Q: The target is the N-terminal domain-containing protein of a PadR transcription regulator from Halobacteriales, with this sequence: MTRTHEWHDLTGFQRDVLLVAASLEDGEEQVYGLAINRELEARYGCQVNHGRLYPNLDTLVEAGFVEKSALDRRTNEYRVTPAGASLLDVAHDEIEDARDGIDARVVADGEGSEGKR
The starting design is a 72-residue minibinder: HHYSPEEKERILEEIDAQMHALNQQIFAVEARLKAAKAEGSPAAEALDQELDRLYDEYRKLYEEYRRVEAEQ

A model of the two together, with the target as the first chain:
Amino acid sequence: MTRTHEWHDLTGFQRDVLLVAASLEDGEEQVYGLAINRELEARYGCQVNHGRLYPNLDTLVEAGFVEKSALDRRTNEYRVTPAGASLLDVAHDEIEDARDGIDARVVADGEGSEGKR
Amino acid sequence: HHYSPEEKERILEEIDAQMHALNQQIFAVEARLKAAKAEGSPAAEALDQELDRLYDEYRKLYEEYRRVEAEQ
């Protein structure tokens, strides 16, 4: 099973959760479910149901893309695994490939239709 | 007691609203605790105890959410 196949098996929400969890790791603080929910809400511009989040986080944990730990006595901590990071690499490559296709068409059109409009 | 689909949705929305409010409270208290620790303030102990209480309330609300969601 390739990373491309695994990426497309995730729901759009699960992909967003993985992306947000990874982006929060740039910070100095540990990544909690509460922080993931707050960041999703900031990106969506609307409230995100907390009861929806945790089952989707658990799906990512069960699939091996996120690691869940109870080192903090108050709440679970989450960290993107190397496998999860590889899925984000797939997403990045797909976006880049799509943009490259658009850029190549624009260049070809410019060469053939460079008529100073 | 069995909930109608409409009653279930309303109850879950109410629980979620409380979880959201707790999330905002926890965020604020965590920021105050970080500042208090950086200053060596004696307030850090009380803030730490408040976080324990808030996280416990949040966990209990999530458990209730799951119980209501699972009802037939």
Where do they meet?

A: Two binder helices lie against a site that includes the target's helical residues Leu34, Arg38, Glu41, His50 and Tyr54, along with loop residues such as Gln47, Asn49 and the stretch from Arg73 to Thr75. All structures and binding changes here are computed predictions, with nothing measured in a lab.

Q: Is the binder mutation L51Y a gain or a loss for binding?

A: A large predicted loss. Leu51, in the binder's second helix, rests against the target's Arg74. With tyrosine there is no reliable pose to examine, though the longer, rigid ring may simply not fit. The starting design remains the running best.

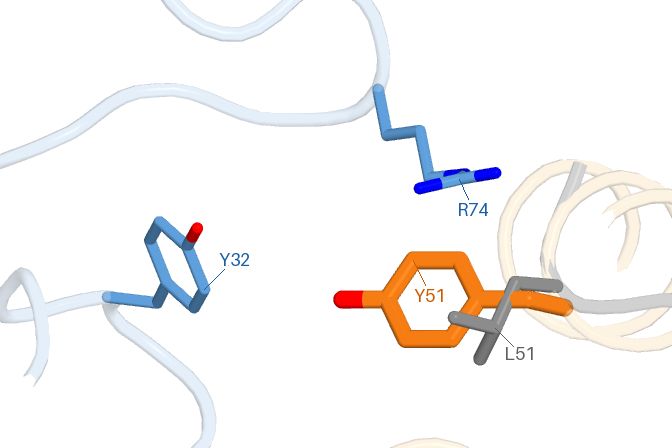
L51Y is overlaid on the earlier pose near the target's Tyr32 and Arg74, with the old side chain gray, the new one orange and target residues blue. These views use one predicted model apiece and draw its polar contacts as dashes; only those that persist from model to model count as bonds in the text.

Q: Does D52E, one residue along, tend to improve or spoil binding?

A: It tends to spoil it in the model. The binder's Asp52 forms salt bridges with the target's Arg73 and Arg74, whereas glutamate keeps only the second. The binder's Asp48 and Leu51 also lose contacts with those arginines, although its Glu30 gains a salt bridge to the target's Arg38. The charge is unchanged, so the extra length probably upsets the spacing.

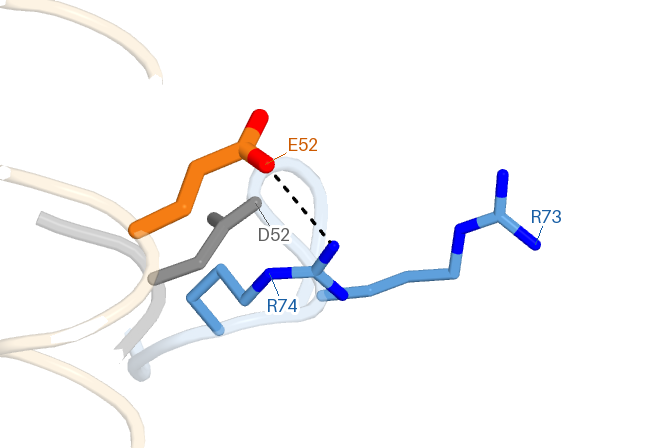
D52E is shown with the target's Arg73 and Arg74.

Q: Evaluate D16E: better binder, worse binder, or equivalent?

A: A much worse binder, by prediction. Asp16, in the binder's first helix, touches the target's Asn49 and hydrogen-bonds to the backbone of His50. The variant cannot be placed with confidence. A backbone hydrogen bond demands precise geometry, which one more methylene could disrupt.

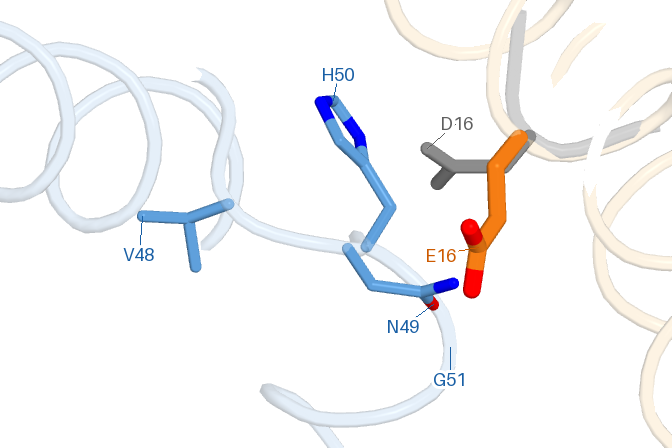
D16E is overlaid on the earlier pose beside the target's Val48, Asn49, His50 and Gly51.

Q: Does Y58P impair binding?

A: Yes, predicted binding is severely impaired. Tyr58, in the binder's second helix, lies against the target's Leu34, His50 and Tyr54 and hydrogen-bonds to the last two. No dependable pose emerges with proline, which lacks both ring surface and hydroxyl and may also distort the helix.

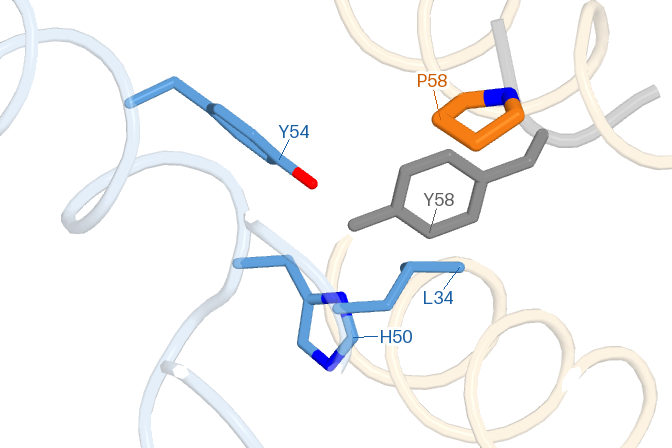
Y58P is overlaid on the earlier pose near the target's Leu34, His50 and Tyr54.

Q: Is my colleague right that H20I binds more poorly than the running best?

A: Yes, far more poorly according to the prediction. His20, in the binder's first helix, hydrogen-bonds to the target's Glu41 and leans on Gln47. The variant's placement is uncertain, but isoleucine cannot make that bond and would presumably leave a greasy group among polar neighbours.

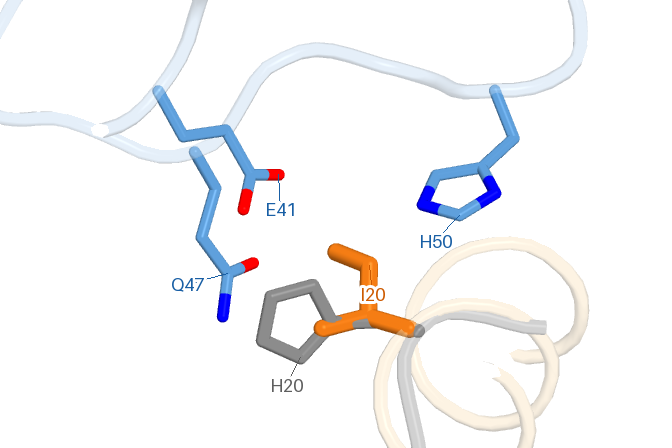
H20I is overlaid on the earlier pose near the target's Glu41, Gln47 and His50.

Q: Does R59W favour binding or disfavour it?

A: The model says it favours it. Arg59, in the binder's second helix, has no consistent contact with the target. Tryptophan settles against the target's Tyr54 and Thr75 and hydrogen-bonds to the backbone of Arg74, while the binder's Glu30 gains a hydrogen bond to the target's Tyr32. A broad ring carrying a hydrogen-bond donor seems well suited to this spot. R59W joins the running best.

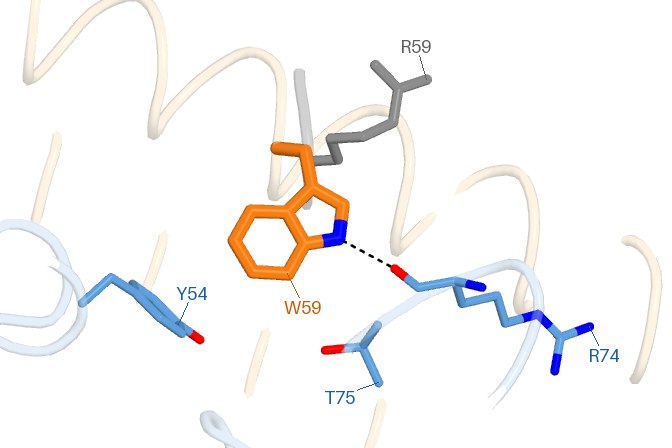
R59W is shown with the target's Tyr54, Arg74 and Thr75.

Q: Is N23Y a gain or a loss?

A: A predicted gain. Asn23, in the binder's first helix, contacts the target's Leu34, Arg38 and His50, with hydrogen bonds to Arg38 and the Leu34 backbone. Tyrosine gives up those bonds but keeps the packing, and extends to touch and hydrogen-bond with the target's Glu41. The binder's His20 also gains a hydrogen bond to the target's His50, and its Phe27 now meets Leu34. The added reach plausibly explains the benefit. The running best now carries R59W and N23Y.

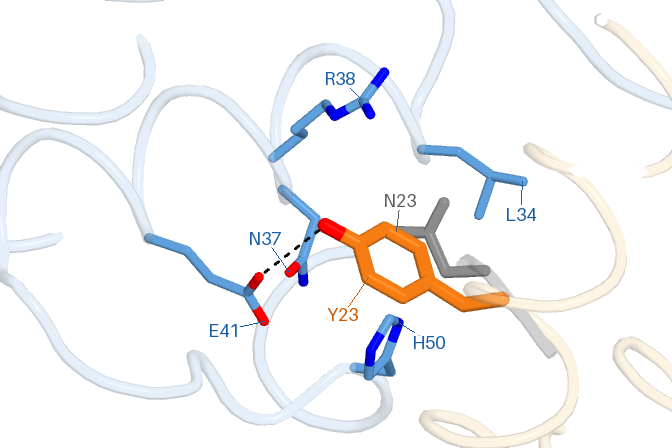
N23Y is shown among the target's Leu34, Asn37, Arg38, Glu41 and His50.

Q: Does Y58S tend to improve or spoil binding?

A: It is predicted to spoil it badly, leaving no trustworthy pose. Serine has a hydroxyl, but is probably too short to replace the binder's Tyr58 against the target's Leu34, His50 and Tyr54. Taken with proline, this suggests that losing the tyrosine is costly even without a proline kink.

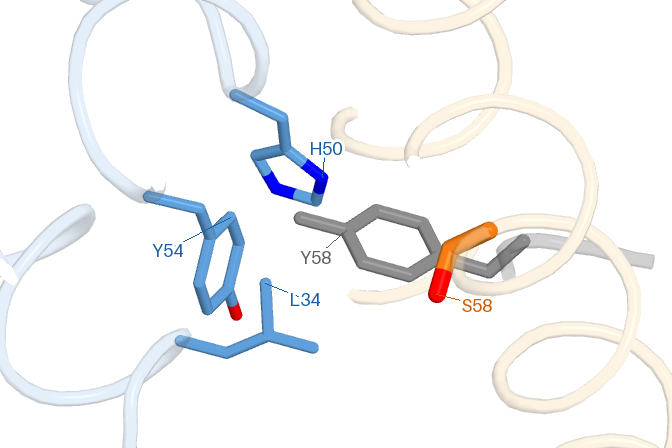
Y58S is shown with the target's Leu34, His50 and Tyr54.

Q: How does Y55V rate: better, worse, or equivalent?

A: Much worse for predicted binding. Tyr55, in the binder's second helix, spans the target's Leu34, Arg74 and Thr75. Valine touches only Arg74, and the binder's Asp48 loses a backbone hydrogen bond with that arginine. The small side chain apparently cannot link the target's helix and loop.

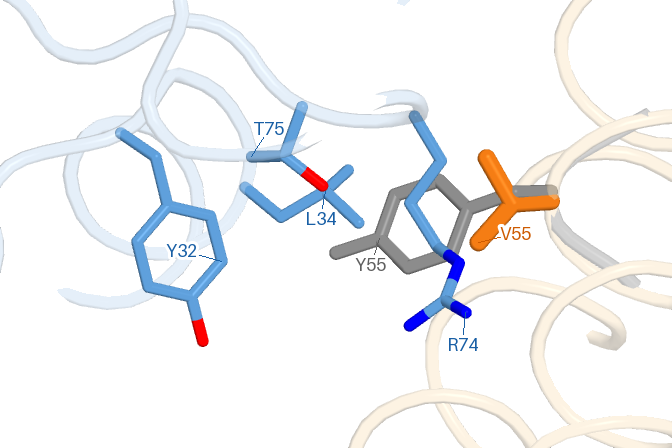
Y55V is shown with the target's Tyr32, Leu34, Arg74 and Thr75.

Q: Does Y23W impair binding?

A: Yes, heavily in the model. Like the binder's Tyr23, tryptophan contacts the target's Leu34, Arg38 and His50. It adds a hydrogen bond to the Leu34 backbone, and the binder's His20 packs against His50, but position 23 loses all contact with the target's Glu41. That loss, perhaps with the awkward bulk of a double ring, may account for the drop.

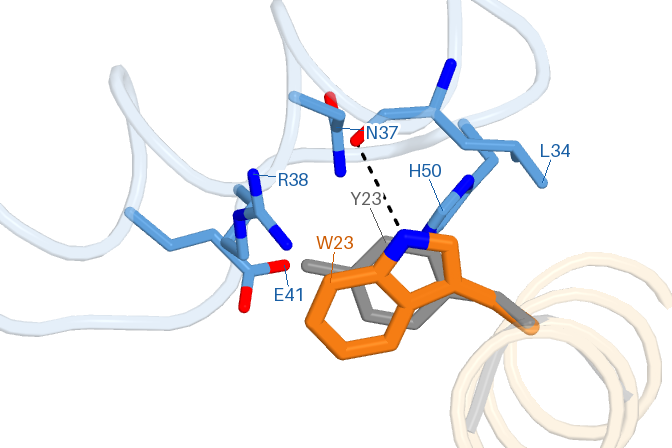
Y23W is shown among the target's Leu34, Asn37, Arg38, Glu41 and His50.

Q: My colleague thinks Y55L binds more poorly than the running best. Is that true?

A: Yes, it is expected to bind far more poorly. Leucine, like valine, retains only the target's Arg74, losing Leu34 and Thr75. The binder's His20 and Trp59 pick up some packing, but His20 loses its bond to the target's Glu41, and the binder's Asp48 loses bonds to Arg73 and Arg74. Hydrophobicity alone seems no substitute for tyrosine's length and flat ring.

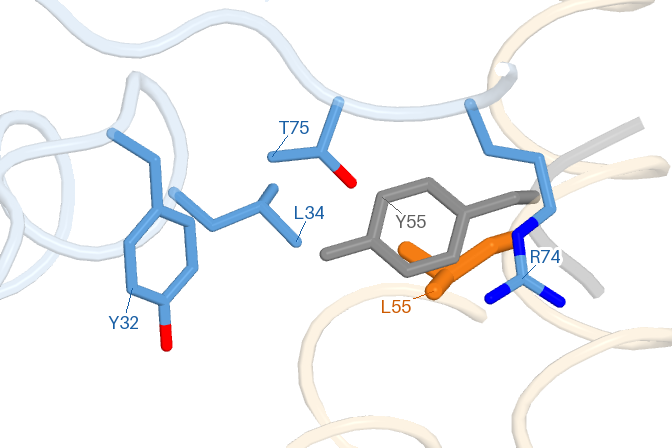
Y55L is shown with the target's Tyr32, Leu34, Arg74 and Thr75.

Q: Does R66K favour binding or disfavour it?

A: Neither, the prediction suggests. Arg66, late in the binder's second helix, rests on the target's Pro55, while lysine makes no lasting contact. That peripheral touch seems to matter little, and the running best keeps arginine.

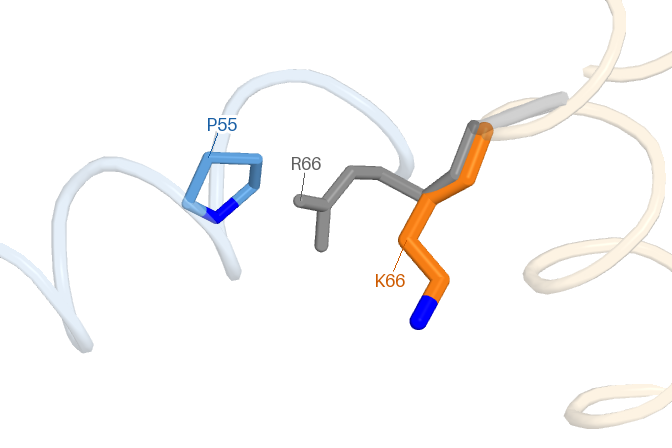
R66K is shown with the target's Pro55.

Q: Is F27K a gain or a loss?

A: A large loss in computed binding. Phe27, in the binder's first helix, covers the target's Leu34 and Arg38. Lysine only grazes Arg38, and the binder's Tyr23 stops packing against the target's Glu41. The likely costs are an uncovered leucine and a positive charge beside an arginine.

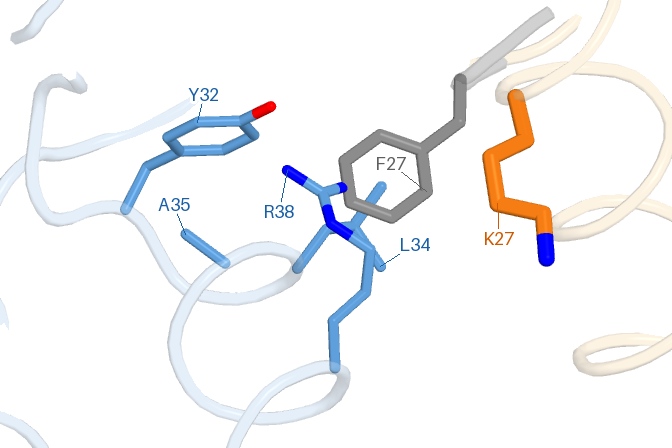
F27K is shown with the target's Tyr32, Leu34, Ala35 and Arg38.

Q: Does E57R tend to improve or spoil binding?

A: It seems to do neither in the model. At this position in the binder's second helix, neither glutamate nor arginine has a steady partner on the target, which may be why the charge reversal is tolerated. It is not carried forward.

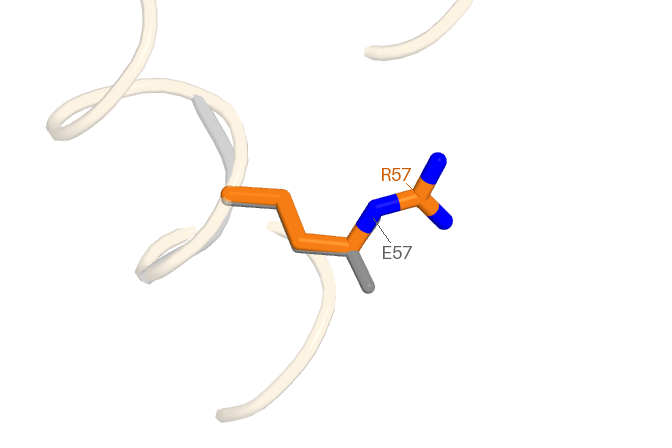
E57R is shown with no target residue close enough to draw.

Q: Evaluate I26S: better, worse, or equivalent?

A: A far worse binder is predicted. Ile26, in the binder's first helix, presses against the target's Leu34, which serine scarcely reaches. The binder's Asp52 gains some packing with the target's Arg73, but this apparently cannot make up for the lost hydrophobic contact.

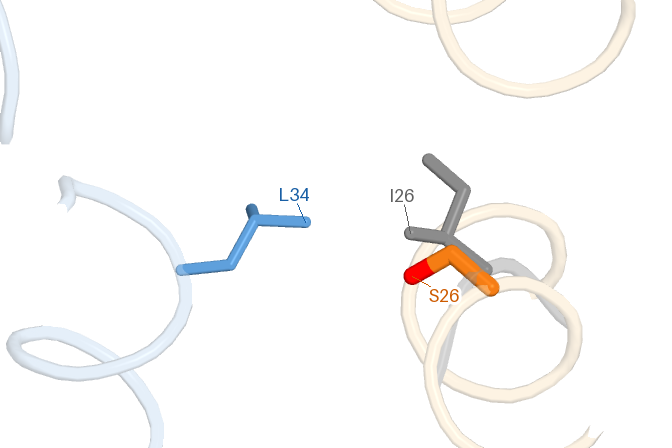
I26S is shown with the target's Leu34.

Q: Does W59R, which restores the original residue, impair binding?

A: Yes, modelled binding is impaired. This time arginine keeps tryptophan's hydrogen bond to the backbone of the target's Arg74, but lacks its packing against Tyr54 and Thr75. The binder's His20 also loses its bond to the target's Glu41. This points to ring packing as tryptophan's advantage, and Trp59 stays.

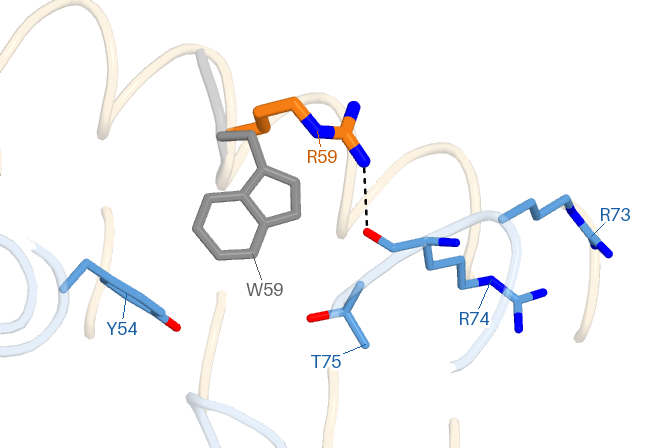
W59R is shown with the target's Tyr54, Arg73, Arg74 and Thr75.

Q: Is my colleague right to think H20R binds more poorly than the running best?

A: Yes, the predicted drop is large. The binder's His20 hydrogen-bonds to the target's Glu41 and His50. Arginine loses the His50 bond but forms a salt bridge with Glu41 and hydrogen bonds to the target's Gln47 and Val48 backbone. Meanwhile the binder's Tyr23 loses its contacts with Glu41 and Arg38. Arginine's attractive new bonds may therefore come at its neighbour's expense.

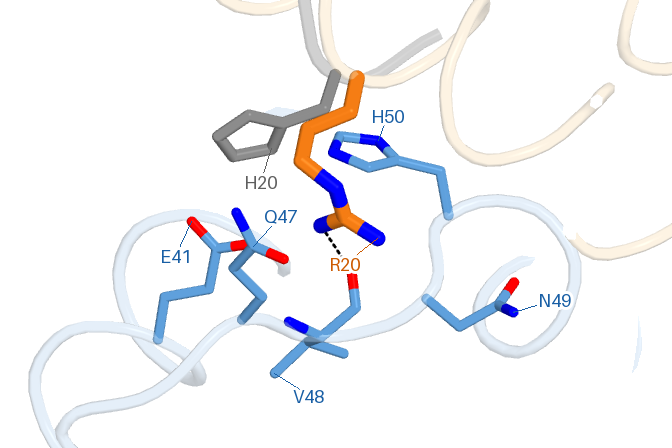
H20R is shown with the target's Glu41, Gln47, Val48, Asn49 and His50.

Q: Does Y23K favour binding or disfavour it?

A: Neither, as predicted binding is about the same. Lysine drops tyrosine's packing with the target's Arg38 and Glu41 but keeps Leu34 and His50, hydrogen-bonds to Asn37 and forms a salt bridge with Glu41. Tyrosine and lysine both reach Glu41, while asparagine and tryptophan do not, so that link may matter more than aromaticity. The running best keeps Tyr23.

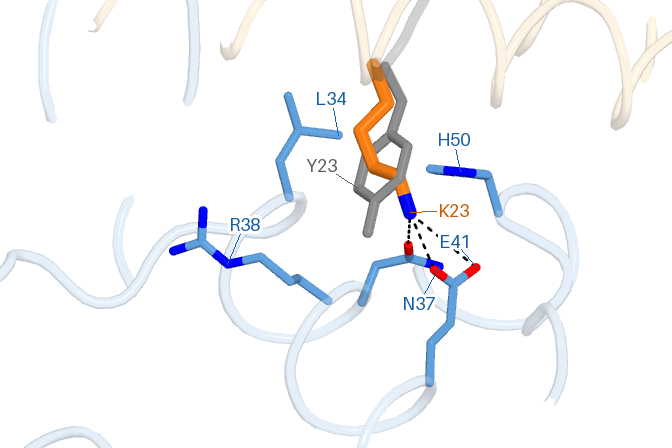
Y23K is shown among the target's Leu34, Asn37, Arg38, Glu41 and His50.

Q: Which design comes out best overall?

A: The one carrying R59W and N23Y, which has a confidently modelled interface and is predicted to bind far better than the start.
Its sequence is: HHYSPEEKERILEEIDAQMHALYQQIFAVEARLKAAKAEGSPAAEALDQELDRLYDEYWKLYEEYRRVEAEQ

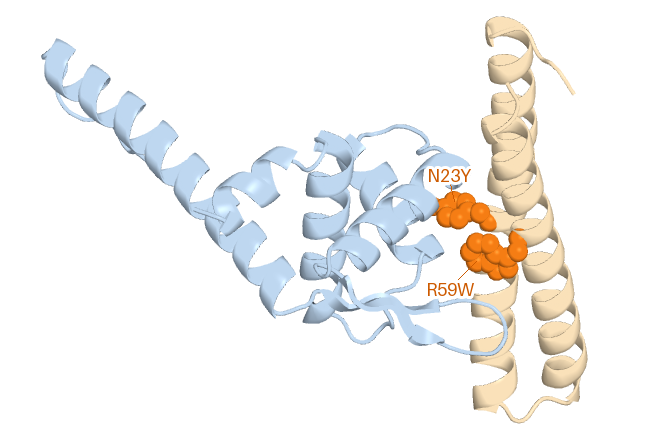
The final complex has the target in pale blue and the binder in pale orange, with the side chains changed by N23Y and R59W as orange spheres.

Q: What does this target want from a binder?

A: The predictions favour hydrophobic cover around the target's Leu34, supplied by the binder's Ile26, Phe27, Tyr55 and Tyr58, with tryptophan at binder position 59 against the target's Tyr54 and Thr75. Binder position 23 does best with a long side chain that bonds to the target's Glu41, either tyrosine or lysine, alongside histidine at 20. Short acids are preferred at binder positions 16 and 52, facing the target's His50 backbone and its Arg73 and Arg74 respectively, and leucine is preferred to tyrosine at 51. Binder positions 57 and 66 tolerate the changes tried.

The predictions argue against lengthening those aspartates, replacing the binder's Tyr55 or Tyr58 with smaller residues, putting polar side chains at 26 or 27, and adding bulk or new bonds at 20 and 23 that cost position 23 its link to the target's Glu41.